# An antibody Fv at the surface of ribosomal protein uL22

The target was bacterial uL22, a protein of the large ribosomal subunit that helps line the polypeptide exit tunnel.

Target sequence: MEIKAQLNYFRVSPRKARAVAQLVVGLPVNTAITQLTFARKRSVPALVKLLKSAIANAKNNFRLDSKNLYVKEFRIDEAPPLKRHMPRARGRATPIKKRGSHISLVLEETKPKTQEKLKNRRNKKINT

The binder was an antibody Fv, with VH and VL each numbered sequentially rather than by an antibody convention.

Starting design: VH: EVQLVESGGGLVQPGGSLRLSCAASGFTFSTYRMHWVRQAPGKGLEWVGWILPGNGTTDYADSVKGRFTISADTSKNTAYLQMNSLRAEDTAVYYCARLPQGIFYWGQGTLVTVSS VL: DIQMTQSPSSLSASVGDRVTITCRASQDIGGWLAWYQQKPGKAPKLLIYSADSLESGVPSRFSGSGSGTDFTLTISSLQPEDFATYYCQQGIGIRPTFGQGTKVEIK

The site on uL22 comprised helical residues (Ala19, Gln22, Leu23, Asn30, Thr31, Gln35), strand residues (Leu69, Tyr70, Lys72) and loop residues (Val25 to Pro28, Lys67, Asn68, Thr110 to Pro112). All structures and binding effects described here were computed, and none was measured. Each variant was made from, and compared with, the best design so far, termed the incumbent.

## VL beside the target's loops

The first variant carried VL Y49D, at a framework position where tyrosine lay against target Lys111. It was predicted to engage the target less tightly than the incumbent. No reliable pose emerged, so the contacts of the aspartate were unknown. A carboxylate might seem a natural partner for lysine, but it probably could not replace the broad surface that a ring offers to the lysine's aliphatic stem.

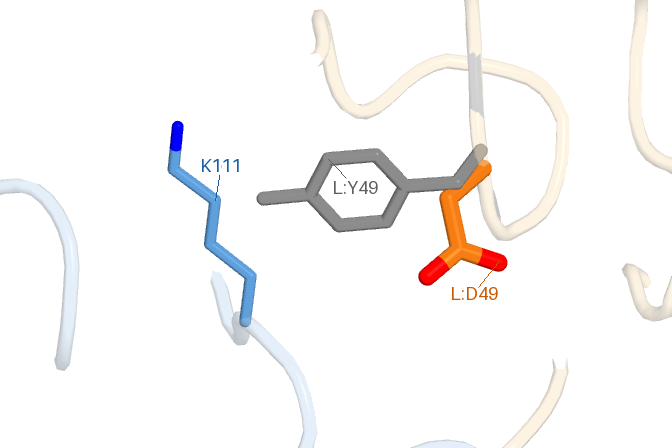
VL Y49D overlaid on the earlier pose beside target Lys111, with the old side chain gray, the new one orange and target residues blue. Throughout, dashed lines are the polar contacts of just the one model drawn; a bond that most other predictions lack is treated as absent in the text.

VL W32I replaced a CDR-L1 tryptophan that rested on target Pro28, Lys67 and Thr110. The mutation left the binder's modelled hold looser, and the complex could not be placed with confidence. Isoleucine is also hydrophobic, but it presumably lacked the reach of an indole spanning separate target loops.

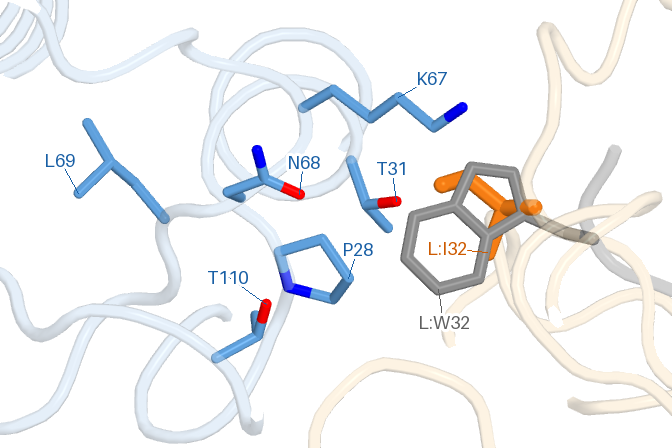
VL W32I with target Pro28, Lys67, Thr110 and their neighbours.

## CDR-H2 at target Gln22 and Leu23

VH L52N altered a leucine that only grazed target Gln22 and Leu23. The computed interface was plausibly less stable, and no dependable structure was obtained. Even a marginal leucine may have helped shelter target Leu23, whereas an amide pays a price for leaving water unless it finds a hydrogen-bond partner.

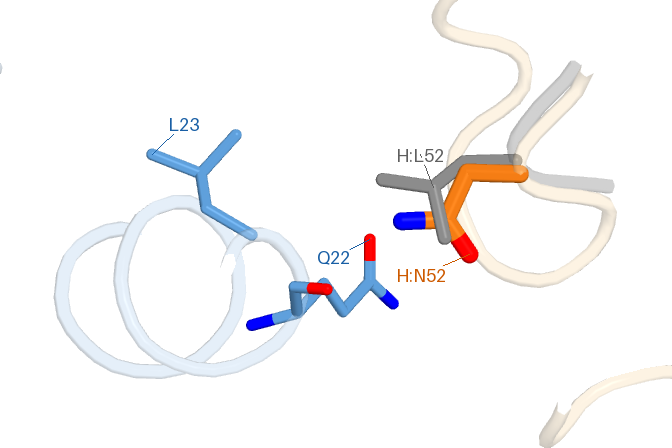
VH L52N overlaid on the earlier pose, with target Gln22 and Leu23.

In the same loop, VH N55D changed an asparagine that lay against target Gln22 and hydrogen-bonded to it. With aspartate in place, predicted binding fell, and the starting design remained the incumbent. The variant's pose was uncertain. Because the two side chains are nearly identical in shape, the likely cause was the cost of bringing a negative charge against an uncharged patch of helix.

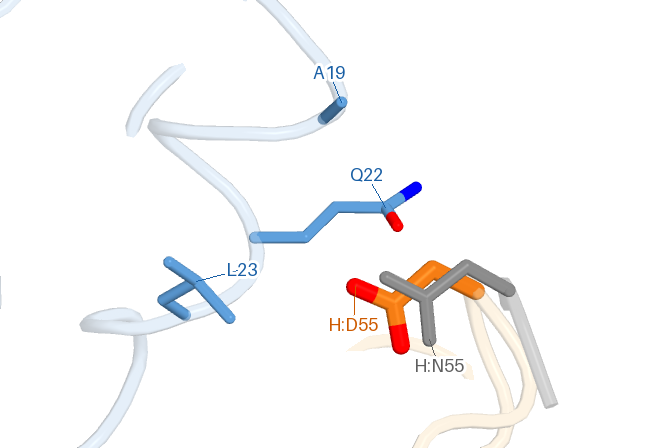
VH N55D overlaid on the earlier pose, with target Ala19, Gln22 and Leu23.

## The CDR3 loops at target Tyr70 and Gln35

VH Q101R replaced a CDR-H3 glutamine that hydrogen-bonded to target Tyr70 and contacted both that residue and Thr110. The variant was predicted to engage the target more tightly and became the incumbent. Arginine kept the packing against Tyr70 without the hydrogen bond, and the pose shifted. VL Asp28 formed a salt bridge with target Lys67, VL Trp32 reached target Tyr70, and VL Ile92 met target Pro28. The benefit may therefore have come from resettling the Fv around a long cationic side chain, more than from any bond made by arginine itself.

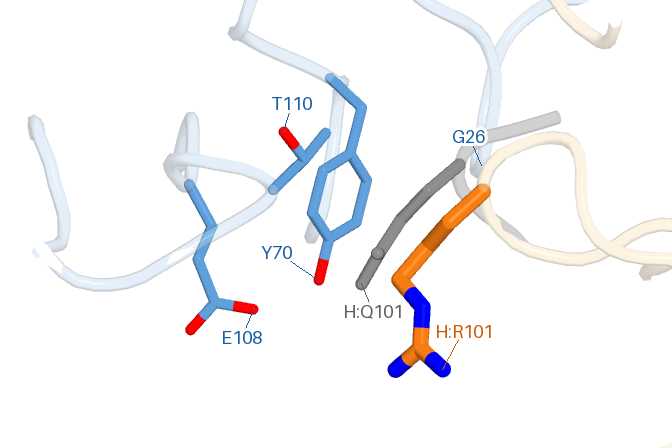
VH Q101R with target Gly26, Tyr70, Glu108 and Thr110.

VL I94W enlarged a CDR-L3 residue that sat against target Gln35. It left the predicted hold on the target far looser. No trustworthy pose was available to show why, although an indole may simply have been too bulky for the space beside this helix.

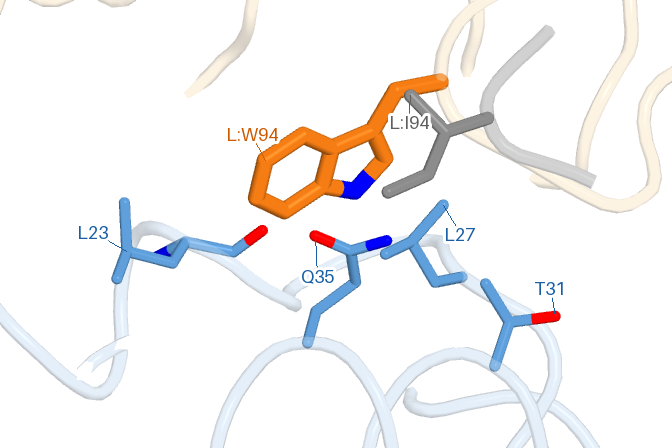
VL I94W with target Leu23, Leu27, Thr31 and Gln35.

## CDR-H2 and the CDR1 loops

VH N55I acted on an asparagine that, in the shifted pose, only brushed target Gln22 and Leu23. The modelled interface was plausibly more stable, and the mutation was carried forward. Isoleucine settled against target Ala19 as the pose moved again, while VH Thr31 lost contact with target Val25 and VL Ile92 with target Pro28. Taken with the aspartate result, this suggested that the position was better served by nonpolar surface facing the alanine's methyl group than by a polar or charged tip.

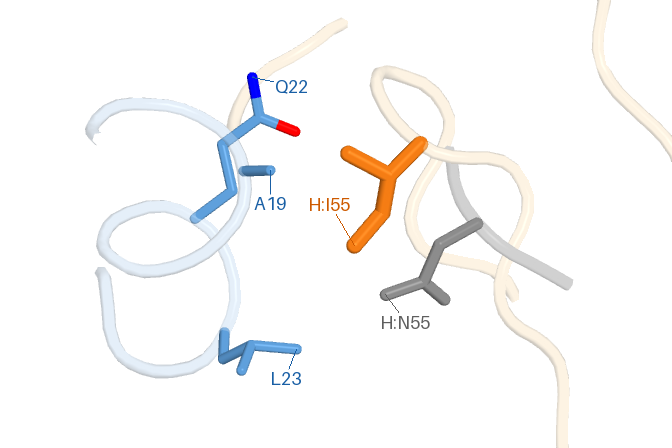
VH N55I with target Ala19, Gln22 and Leu23.

VL W32V removed an indole that by now touched target Pro28, Leu69, Tyr70 and Thr110 and hydrogen-bonded to the backbone of Lys67. With valine in place, computed binding fell steeply, and no credible pose was found. Like isoleucine, valine has neither a broad flat face nor a side-chain hydrogen-bond donor, so both results implied that hydrophobicity alone was insufficient here.

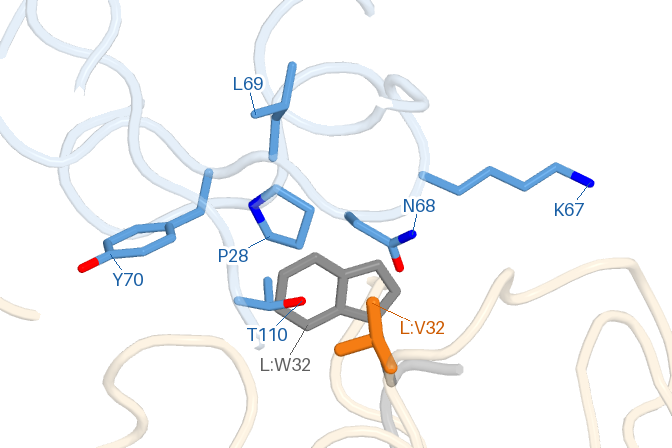
VL W32V with target Pro28, Lys67 to Tyr70, and Thr110.

VH R33K exchanged the CDR-H1 arginine that hydrogen-bonded to the backbone of target Leu23. The binder bearing lysine was expected to engage the target far less tightly than the incumbent. Its placement was unresolved. Since the charge was conserved, the loss pointed to the reach and planar donor geometry of the guanidinium group, which suits a backbone carbonyl well.

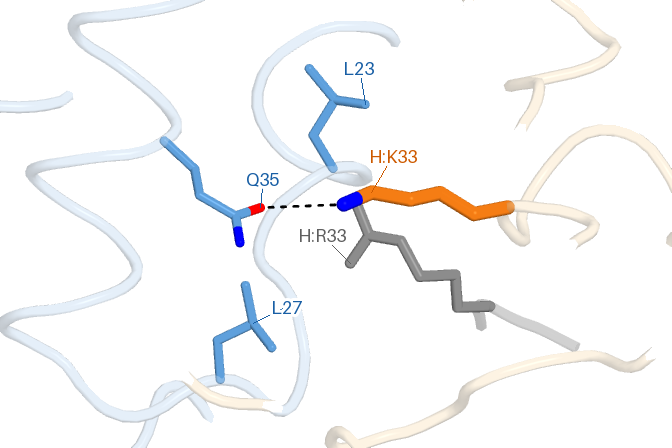
VH R33K with target Leu23, Leu27 and Gln35.

VL G30E added a side chain at a CDR-L1 position that had no persistent contact with the target. It left the predicted hold tighter and was retained in the incumbent. The glutamate hydrogen-bonded to target Asn30 and lay along Lys67, while VL Ser50 gained a hydrogen bond to target Thr110. It probably helped by extending the interface to polar groups beyond the reach of glycine. The lysine's charge may also have favored an acid, although no salt bridge between them was modelled.

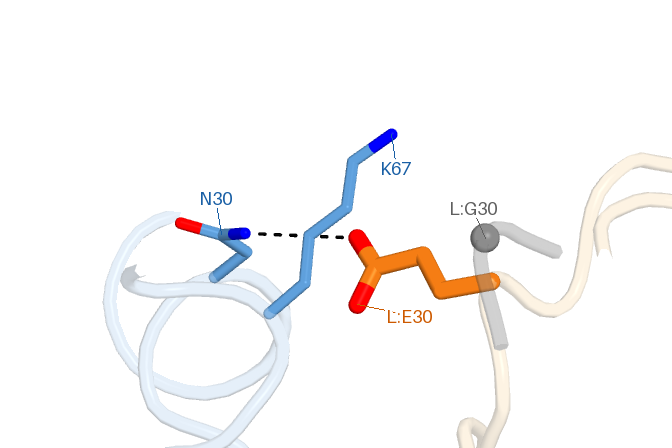
VL G30E with target Asn30 and Lys67.

## The CDR3 loops around target Gly26 and Pro28

VH P100V replaced a CDR-H3 proline that made only glancing contact with target Gly26. The computed interface was plausibly more stable, and this variant became the incumbent. Valine packed against target Tyr70, alongside VH Arg101. A compact nonpolar group on the aromatic ring was the likely source of the gain, though release of proline's backbone constraint could have contributed.

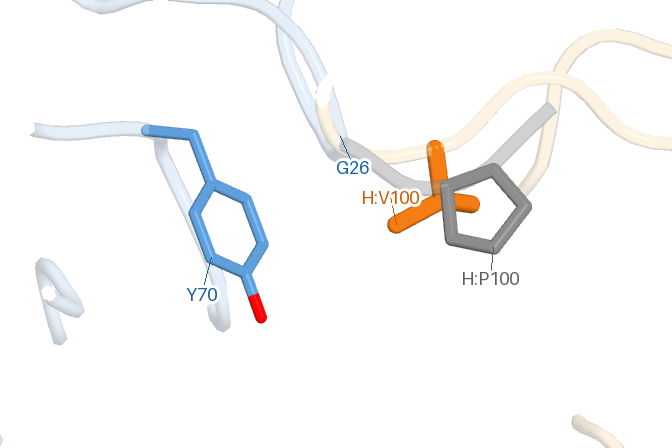
VH P100V with target Gly26 and Tyr70.

VL G91F introduced a ring where a CDR-L3 glycine scarcely met target Pro28. With phenylalanine in place, predicted binding fell sharply. The ring did contact Pro28, and VH Arg33 gained a hydrogen bond to target Gln35. However, the pose shifted, and packing was lost between VL Glu30 and target Lys67 and between VL Trp32 and target Asn68 and Leu69. The added bulk seemed to have levered CDR-L1 away from more valuable contacts.

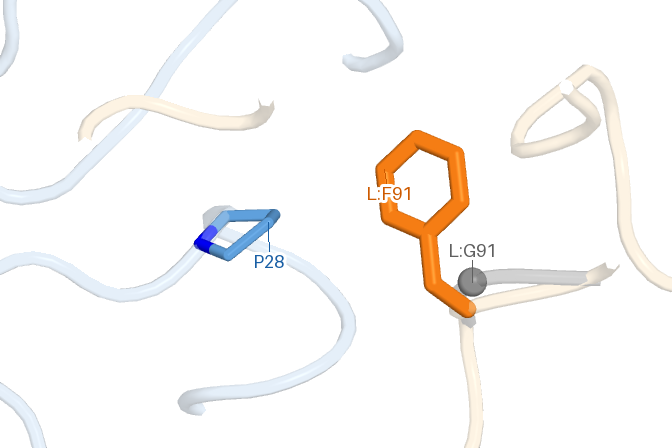
VL G91F with target Pro28, the old binder overlaid on the new pose.

VH V100D put an acid in place of the valine resting on target Tyr70. This binder was modelled as engaging the target less tightly than the incumbent. Aspartate only skimmed target Gly26 and Tyr70, and VL Trp32 lost its contact with target Asn68. The result supported the inference that nonpolar packing mattered here, since a strongly hydrated carboxylate is a poor partner for an aromatic face.

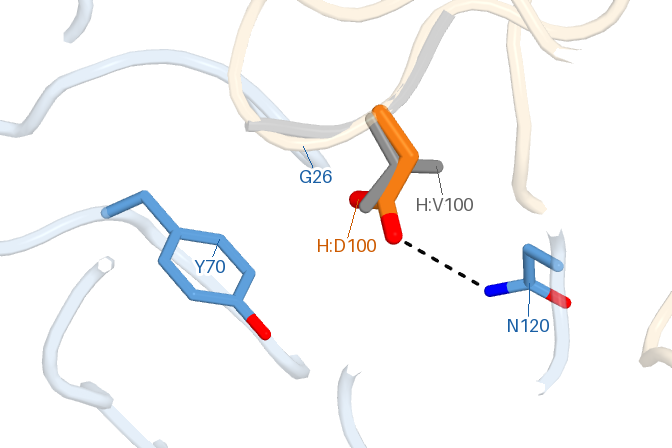
VH V100D with target Gly26, Tyr70 and Asn120, the old binder overlaid on the new pose.

VL I92M changed a CDR-L3 residue whose backbone hydrogen-bonded to target Thr31. It left the predicted hold about as it was, and the incumbent stood. Methionine made the same bond, consistent with a main-chain interaction that depended little on the side chain.

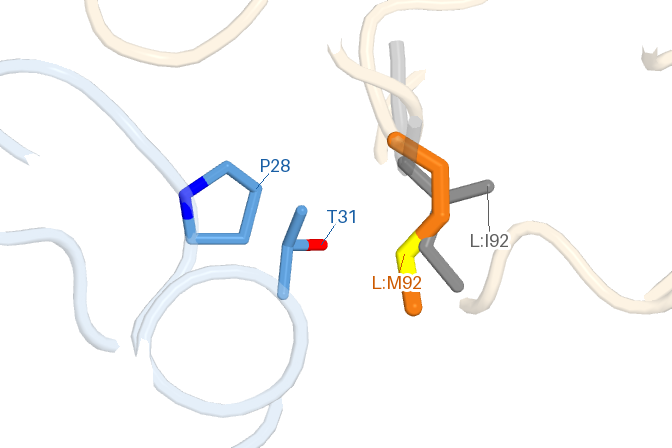
VL I92M with target Pro28 and Thr31.

VH R101K replaced the arginine that lay on target Tyr70 and shared a backbone-to-backbone hydrogen bond with target Gly26. The modelled interface was plausibly as stable as before, so arginine was kept. Lysine preserved both interactions and also touched target Thr110. In contrast to VH position 33, this position apparently accepted either long, positively charged side chain.

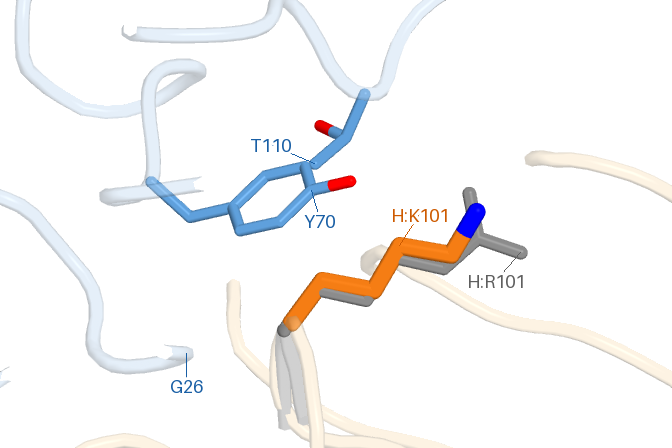
VH R101K with target Gly26, Tyr70 and Thr110.

## Hydrogen bonds to target Leu23 and Thr31

VH R33F substituted an aromatic ring for the arginine bonded to the backbone of target Leu23. With this mutation in place, computed binding fell by a wide margin. Phenylalanine nestled against target Leu23 and Leu27 but could not supply the hydrogen bond, and VL Ile94 parted from target Gln35. Neither nonpolar packing nor the charge of lysine had compensated for arginine, which suggested that its particular hydrogen-bonding geometry was what counted.

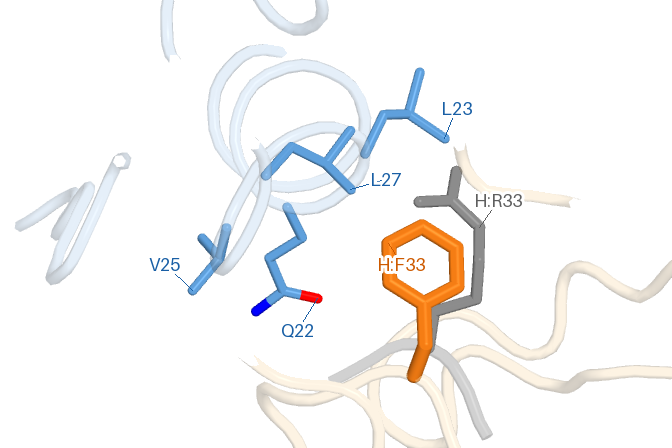
VH R33F with target Gln22, Leu23, Val25 and Leu27.

VL I92F placed a ring on the residue whose main chain bonded to target Thr31. The variant was predicted to engage the target about as tightly as the incumbent and was not carried forward. The backbone bond persisted, and VL Trp32 gained contact with target Tyr70 without evident benefit. As with methionine, the position appeared indifferent to the shape of its hydrophobic side chain.

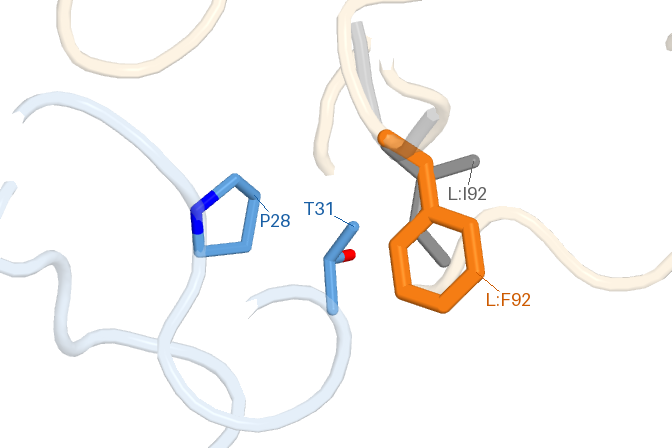
VL I92F with target Pro28 and Thr31.

## The interface as a whole

The best design of the series carried VH N55I/P100V/Q101R and VL G30E. It was predicted to bind far better than the starting design, and its interface was modelled with confidence.

Final design: VH: EVQLVESGGGLVQPGGSLRLSCAASGFTFSTYRMHWVRQAPGKGLEWVGWILPGIGTTDYADSVKGRFTISADTSKNTAYLQMNSLRAEDTAVYYCARLVRGIFYWGQGTLVTVSS VL: DIQMTQSPSSLSASVGDRVTITCRASQDIEGWLAWYQQKPGKAPKLLIYSADSLESGVPSRFSGSGSGTDFTLTISSLQPEDFATYYCQQGIGIRPTFGQGTKVEIK

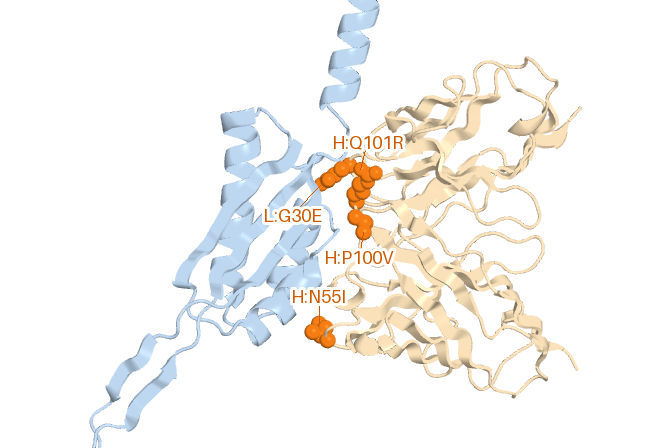
The final complex, with the target pale blue, the binder pale orange and the side chains that differ from the start as orange spheres.

On VH, the predictions favored Arg33 directed at the backbone of target Leu23, with nonpolar Leu52 and Ile55 covering target Leu23 and Ala19. At target Tyr70 they favored a compact hydrophobic residue, valine, at VH position 100, together with arginine or lysine at 101, whose backbone bonded to target Gly26.

On VL, they favored the broad indole of Trp32 across target Pro28, Lys67 to Leu69 and Thr110, with Glu30 reaching target Asn30 and Lys67. They also preferred tyrosine to aspartate at VL position 49, near target Lys111, and a moderately sized Ile94 against target Leu27 and Gln35. VL position 92 bonded through its backbone and accepted isoleucine, methionine or phenylalanine.

The predictions weighed against aspartate at VH 55 or 100, asparagine at VH 52, and smaller aliphatic residues at VL 32. They argued especially strongly against exchanging VH Arg33 for lysine or phenylalanine, reducing VL Trp32 to valine, or placing large aromatic side chains at VL 91 or 94.